Client: The target is a phage associated protein from Neisseriaceae: MHTFDLTWGLPHNGRTCRRAVLRPLTIGGELAAIAEIDELPPLADDAAASAQTERGVRETLIYWSHQISIEGVPPDVLTADYLMDNLVSEDYKQILGEMAILVKKSTAASDGHAPDETAAQAETGA

The starting nanobody, numbered sequentially, is: QVQLQESGGGLVQAGGSLRLSCTASGRTSRINFMGWFRQAPGKEREFVATVSWLVDFTDYADSVKGRFTISRDNAKNTVYLQMNSLKPEDTAVYYCAAASLLGDLLRGEKVYWGQGTQVTVSS

Predicted structure:
């Protein structure tokens, strides 16, 4: 679980909501995202660059809709379409950075769950 | 299918520089992130760097920050890894990686892989 505040935030009911919680994607969330992506119209391999960019962002937002919560925005409002219309580019890039932090937390916890092993390895030179 | 072809590996003295390249071909419309992993003998493959194909975003492993720079040339479907201030511990096979999602790339899951290029840093 990773909590942060969006710089610009998202609008709901006349308020600007900034407090975000990013969680690892659940199996159920992943399957739901895959199903939603499968329903999107096919994109030709020679599609214009702008269409390719829009599709890449849309697929990302579909996944994020299943692993991000925003304080003050109900989960059923927090859809890929809502994010496409309301999430500014600076905040999109911020979420990418926070996603990288979340993944690194997961990796560090896995590496450190056997406490005394690192003491033996610390004697090796870099 | 996506094919990734690396180049630019070799032997270099500590403190030296190398630039790796990776060109993507095939059905690349679903690739949103490209990057690099490395695997030293007897060690697990580890993340090095990634760049978004869509927006101005990069991320690096802590061990290479400030020394390595990833960049892209969308017109050539190519990413580059500029490796400066190389150390013997940077010796590894470097693999190009491509994925649709940042989390997948960072974990090395659901990733298209290149064949690898050897980088050897002598002291």
């Amino acid at each position: 679980m990773h909590t942060f505040d969006l710089t610009w935030g998202l609008p709901h009911n006349g308020r600007t909501c900034r407090r975000a919680v990013l969680r690892p994607l659940t199996i159920g969330g992943e399957l739901a995202a895959i199903a939603e992506i499968d329903e999107l119209p096919p994109l030709a391999d020679d599609a214009a660059a702008s269409a390719q960019t829009e599709r890449g962002v849309r697929e990302t937002l579909i996944y994020w809709s299943h692993q991000i919560s925003i304080e003050g925005v109900p989960p059923d409002v927090l859809t890929a379409d809502y994010l496409m219309d309301n999430l500014v580019s600076e905040d999109y890039k911020q979420i990418l950075g926070e996603m990288a932090i979340l993944v690194k937390k997961s990796t560090a916890a896995s590496d450190g769950h056997a406490p005394d092993e690192t003491a033996a390895q610390a004697e090796t030179g870099a | 299918q996506v094919q990734l072809q690396e180049s630019g590996g070799g032997l270099v003295q500590a403190g030296g520089s190398l630039r790796l390249s990776c060109t993507a071909s095939g059905r690349t419309s679903r690739i949103n992130f490209m990057g690099w992993f490395r695997q030293a003998p007897g060690k697990e493959r580890e993340f090095v760097a990634t760049v978004s194909w869509l927006v101005d975003f990069t991320d690096y492993a802590d061990s290479v920050k400030g020394r390595f720079t990833i960049s892209r040339d969308n017109a050539k479907n190519t990413v580059y890894l500029q490796m400066n201030s190389l150390k013997p511990e940077d010796t590894a096979v470097y693999y190009c990686a491509a994925a649709s999602l940042l989390g997948d790339l960072l974990r090395g899951e659901k990733v298209y892989w290149g064949q690898g290029t050897q980088v050897t840093v002598s002291s």

Consultant: Every structure and every verdict on binding here comes from computation, not measurement.

Client: What happens with V55T and F57Y in CDR2? Val55 rests against the target's Tyr92 and Lys93, and Phe57 against its Leu96 and Gly97.

Consultant: Predicted binding is reduced, so the starting design remains the baseline. Both new residues keep those partners, Tyr57 also reaches Lys93, and the binder shifts, pairing its Asp56 with Lys93. Added hydroxyls may suit this largely nonpolar patch poorly, though neither substitution can be blamed separately.

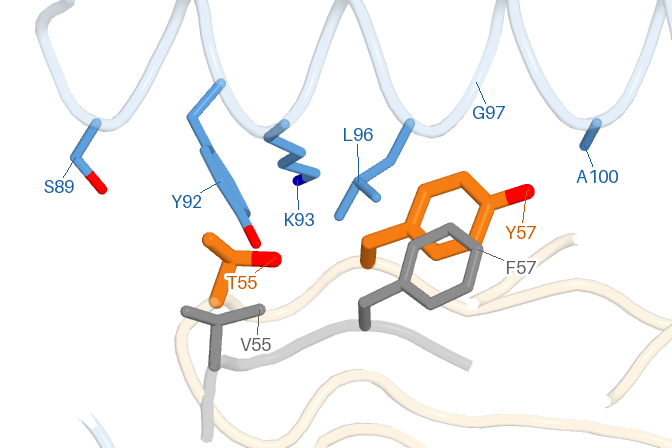
V55T and F57Y by the target's Tyr92, Lys93, Leu96 and Gly97, with old side chains gray, new ones orange and target residues blue. Only one of the repeated predictions is pictured each time, with dashes for its possible hydrogen bonds; some don't hold up in repeat predictions, and the text doesn't count them.

Client: And G103A in CDR3, where the glycine only grazes the target's Val103?

Consultant: This candidate ranks better and becomes the baseline. Ala103 brushes the target's Met99 as well as Val103. Its methyl may fill a small hydrophobic gap or steady the loop.

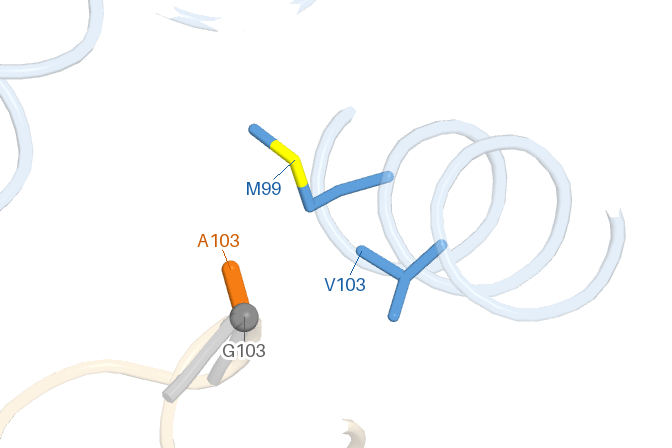
G103A beside the target's Met99 and Val103.

Client: What about L101Y? That CDR3 leucine lies against the target's Tyr63.

Consultant: Predicted binding is essentially unchanged, and the baseline stays. Tyr101 packs against the target's Thr60, Tyr63 and Trp64 and hydrogen bonds to Trp64 and Gln67, while the binder's Asn32 bonds to Glu59. But the binder's Lys65 and Asp104 now approach like charges, the target's Lys104 and Glu30, which may cancel the benefit.

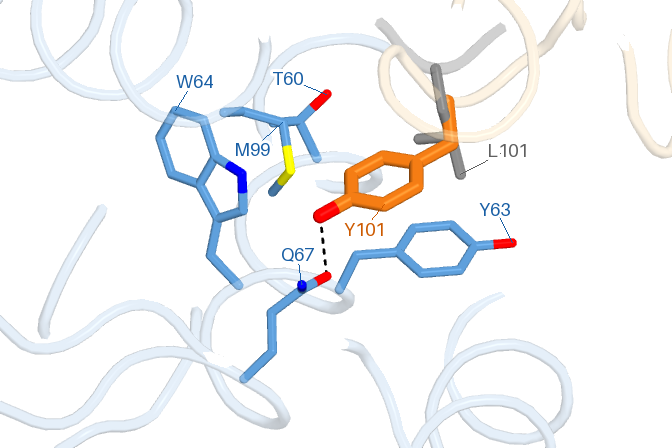
L101Y with the target's Thr60, Tyr63, Trp64 and Gln67.

Client: Suppose L101Y comes with W53M in CDR2. Leu101 touches the target's Tyr63, while Trp53 has no consistent partner.

Consultant: The pair scores above the baseline, and both carry forward. The binder repositions, with Tyr101 lying against the target's Glu59 and Tyr63 and hydrogen bonding to Glu59. The binder's Arg30 and Phe33 lose their packing on Glu59 and Leu96. Since tyrosine alone is neutral, Met53 seems to contribute, perhaps by reshaping the loops, as it makes no lasting contact either.

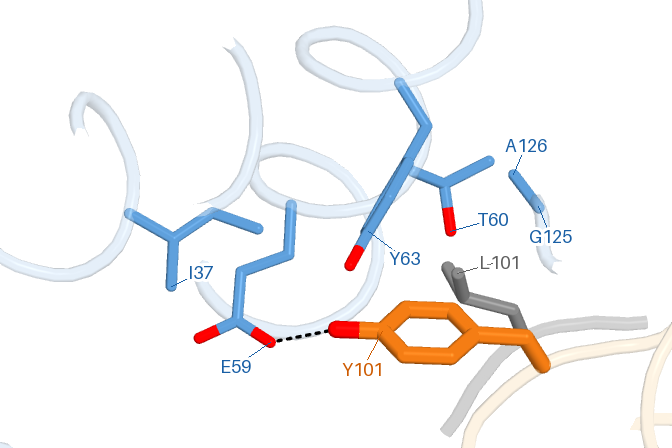
L101Y near the target's Ile37, Glu59, Thr60 and Tyr63.

Client: How does D59V fare? The CDR2 aspartate forms a salt bridge with the target's Lys104.

Consultant: It ranks worse and is dropped. Val59 only skims the target's Ala100 and Ala122, and the shifted binder loses the packing of its Phe47 on Lys104. The likely cost is losing that lysine's charge partner without a replacement.

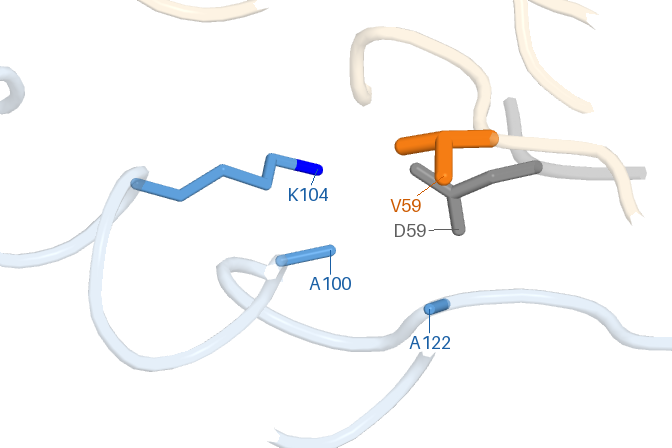
D59V with the target's Ala100, Lys104 and Ala122.

Client: What of N32E in CDR1 with D104N in CDR3? Asn32 lightly touches the target's Gly56, and Asp104 has no regular contact.

Consultant: Predicted binding is sharply reduced, so neither is kept. Glu32 hydrogen bonds to the target's Thr60 and Tyr92, while Asn104 stays unengaged. In the altered pose, the binder's Phe33 regains Leu96, Phe47 leaves Lys104, and Tyr101 trades its bond to Glu59 for one to Gln67. An acid near the target's Glu59 may be unfavorable, but the two effects cannot be separated.

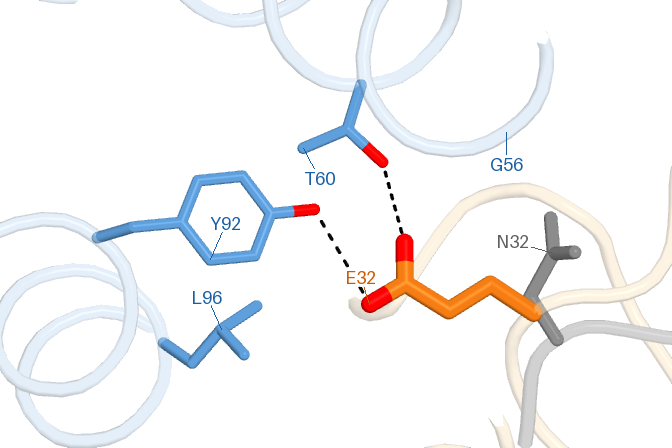
N32E among the target's Gly56, Thr60, Tyr92 and Leu96.

Client: And L54N? This CDR2 leucine sits on the target's Thr53 and Gly56.

Consultant: Predicted binding is improved, making this the baseline. Asn54 keeps both partners as the binder moves. The binder's Asn32 now packs on Gly56 and hydrogen bonds to Glu59, Phe33 returns to Leu96, and Tyr101 releases Glu59. A compact polar residue may let the neighboring CDR1 settle against the helix.

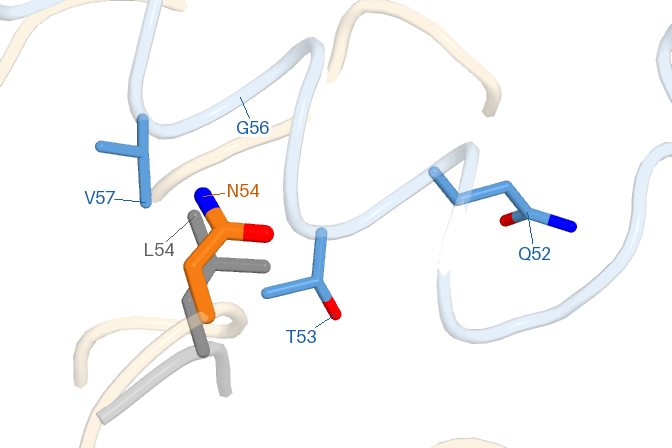
L54N beside the target's Gln52, Thr53, Gly56 and Val57.

Client: What does Y101L do here? Tyr101 now packs against the target's Tyr63 and Trp64 and hydrogen bonds to Trp64 and Gln67.

Consultant: It scores below the baseline, so tyrosine stays. Leucine retains only Tyr63. The pose changes, costing the binder's Asn32 its bond to Glu59 and Asn54 its contact with Gly56. A salt bridge from the binder's Arg27 to Asp45 and relief of repulsion at Glu30 apparently cannot compensate. Tyrosine's ring and hydroxyl seem to matter in this setting, although they are neutral earlier.

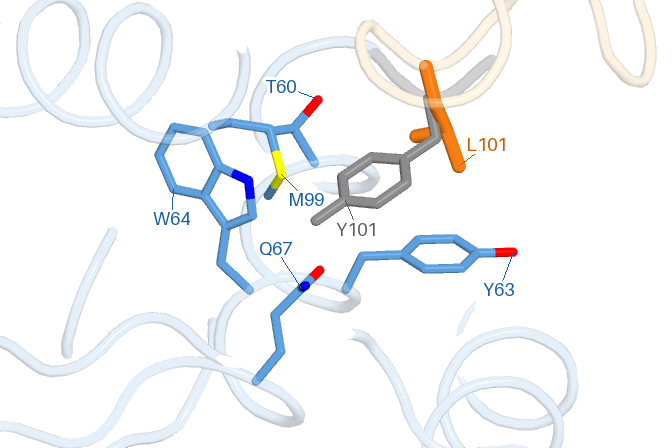
Y101L with the target's Tyr63, Trp64 and Gln67.

Client: How about L106I in CDR3, where leucine covers the target's Ala100 and Val103?

Consultant: The ranking holds level, and leucine stays. Isoleucine covers the same residues, suggesting this nonpolar surface accepts either branching pattern.

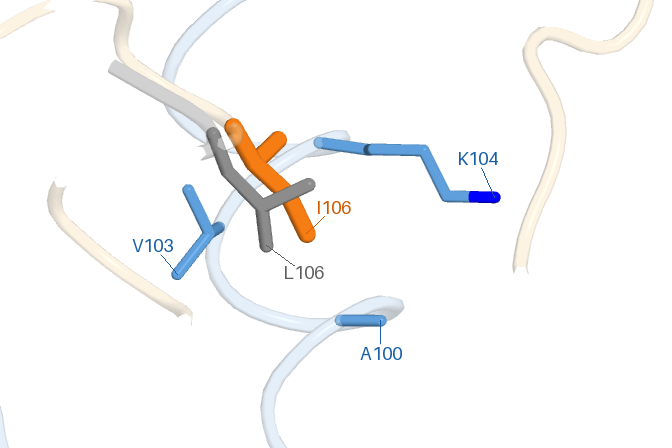
L106I by the target's Ala100 and Val103.

Client: And R30S with Y101L? Arg30 in CDR1 forms a salt bridge with the target's Glu59, and Tyr101 engages its Tyr63, Trp64 and Gln67.

Consultant: This candidate ranks worse and is set aside. Ser30 has no stable contact, Leu101 keeps only Tyr63, and the binder shifts, taking its Asp104 away from Glu30. Y101L alone also ranks worse, so serine need not be responsible.

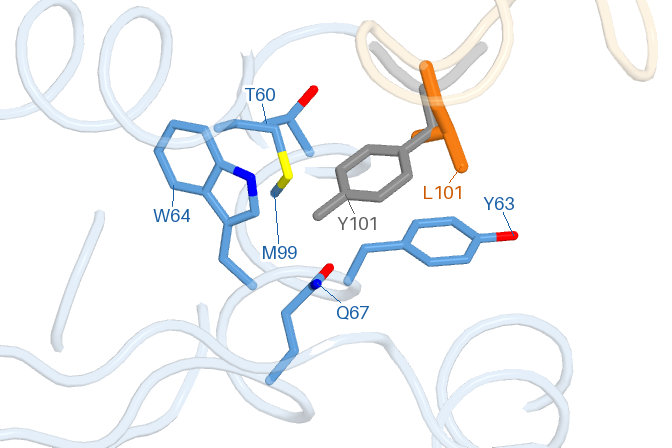
Y101L near the target's Thr60, Tyr63, Trp64 and Gln67.

Client: What about R30K alone, at that same bridge to the target's Glu59?

Consultant: Predicted binding is about the same, so Arg30 remains. The shorter lysine merely brushes the target's Ile37 and Glu59, which suggests the bridge contributes little.

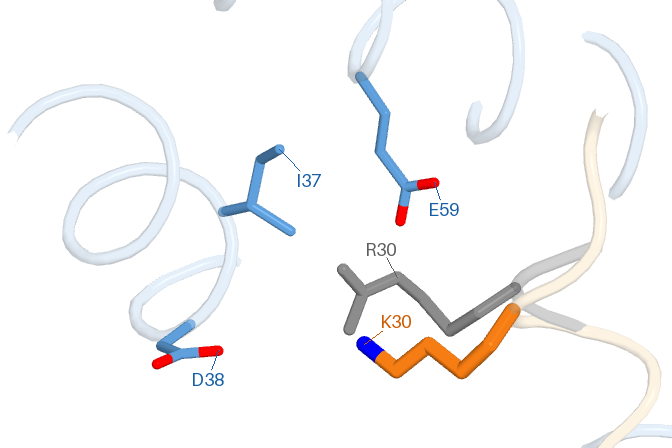
R30K with the target's Ile37, Asp38 and Glu59.

Client: What comes of F57L, where the ring lies on the target's Leu96 and Gly97?

Consultant: It scores far below the baseline and is discarded. Leu57 contacts Lys93 and Leu96 but loses Gly97, and the pose moves. Glycine leaves a flat stretch of helix exposed, which a ring probably covers better than a branched chain.

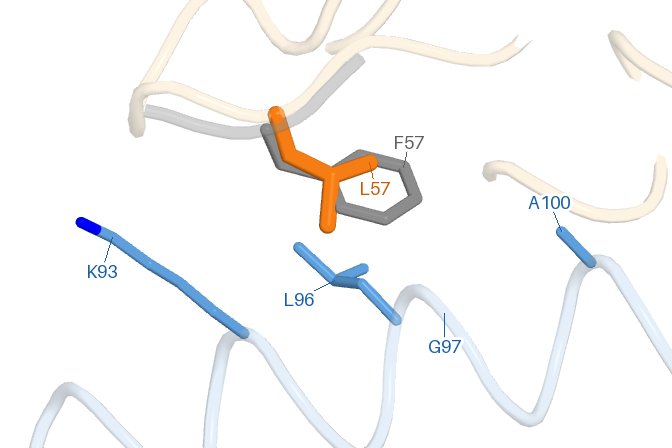
F57L by the target's Lys93, Leu96, Gly97 and Ala100.

Client: And R107L in CDR3? The arginine leans on the target's Val103.

Consultant: Predicted binding is unchanged, as is the baseline. Leucine makes the same contact, so arginine probably contributes through its carbon chain rather than its charge.

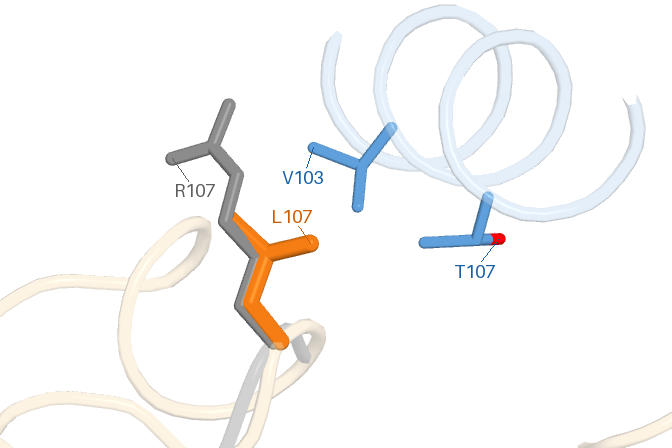
R107L near the target's Val103 and Thr107.

Client: Suppose R30I joins L106I. Arg30 pairs with the target's Glu59, and Leu106 meets its Ala100 and Val103.

Consultant: The candidate ties with the baseline and is not adopted. Ile106 preserves the packing, while Ile30 finds no steady partner. With L106I neutral alone, the salt bridge again looks dispensable.

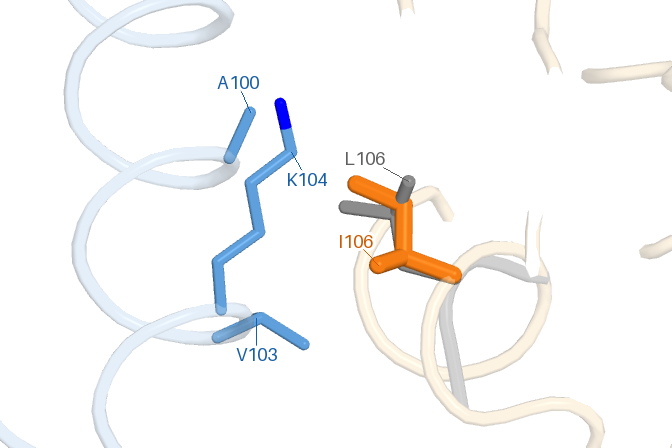
L106I with the target's Ala100, Val103 and Lys104.

Client: How does R27T do? This CDR1 arginine just skims the target's Asp45.

Consultant: It ranks about equally, so arginine stays. Threonine touches Asp45 just as faintly, and this loop contact seems peripheral.

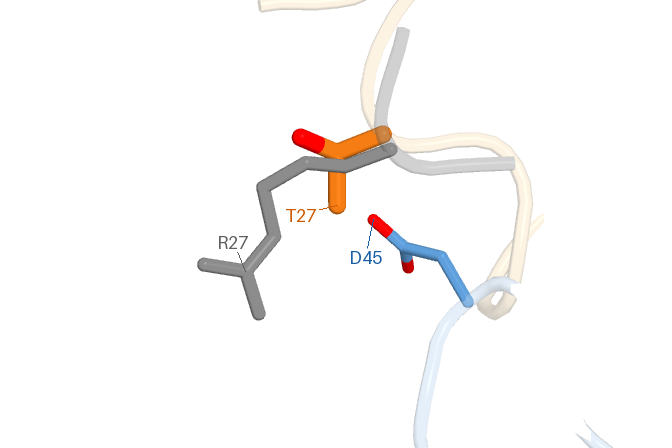
R27T beside the target's Asp45.

Client: What about G26S in CDR1 with D59H? Gly26 has no consistent contact, and Asp59 pairs with the target's Lys104.

Consultant: Predicted binding stays level, and neither carries forward. Ser26 remains unengaged, His59 packs on the target's Ala100, and the binder's Asp62 takes over the salt bridge to Lys104. That replacement may explain why this candidate holds up where D59V does not.

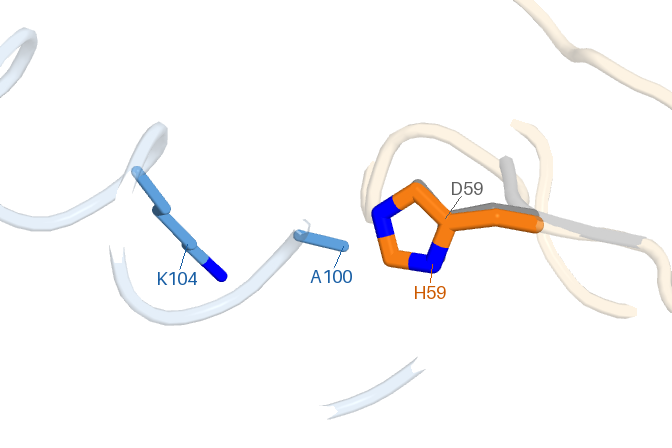
D59H with the target's Ala100 and Lys104.

Client: Which design is best overall, and what does this target want?

Consultant: The design carrying W53M, L54N, L101Y and G103A ranks far better than the start, with a confidently predicted interface: QVQLQESGGGLVQAGGSLRLSCTASGRTSRINFMGWFRQAPGKEREFVATVSMNVDFTDYADSVKGRFTISRDNAKNTVYLQMNSLKPEDTAVYYCAAASYLADLLRGEKVYWGQGTQVTVSS

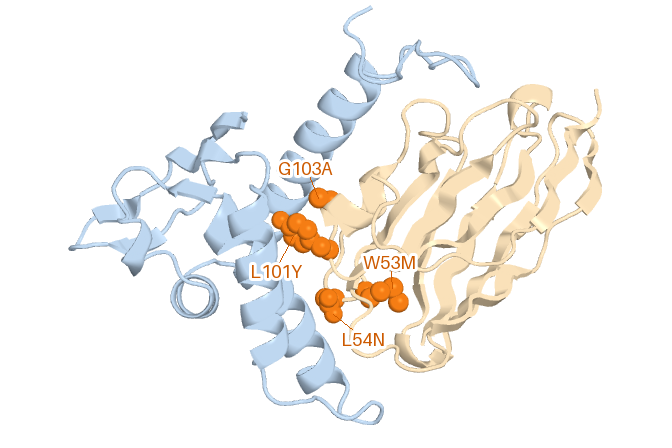
The whole final complex, with the target pale blue, the binder pale orange and side chains that differ from the start as orange spheres.

Consultant: The predictions favor nonpolar coverage of the target's helix from Tyr92 to Val103. On the binder, that means phenylalanine at 57 over Leu96 and Gly97, supported by Phe33, Val55 and Leu102, with alanine at 103 and leucine or isoleucine at 106.

Along the target's helix from Thr53 to Gln67, they favor the binder's compact, polar Asn54 and Asn32, plus Tyr101, accompanied by Met53, for aromatic packing and hydrogen bonds. The target's Lys104 appears to want an acidic partner, from binder position 59 or 62. The binder's Lys110 also pairs with Glu30, though no candidate probes it, while binder positions 27, 30 and 107 tolerate the replacements tried.

The predictions argue against leucine at 57 or 101 in this design, leaving the target's Lys104 unpaired, and the combinations V55T with F57Y and N32E with D104N. Extra hydrogen bonds alone do not ensure better predicted binding.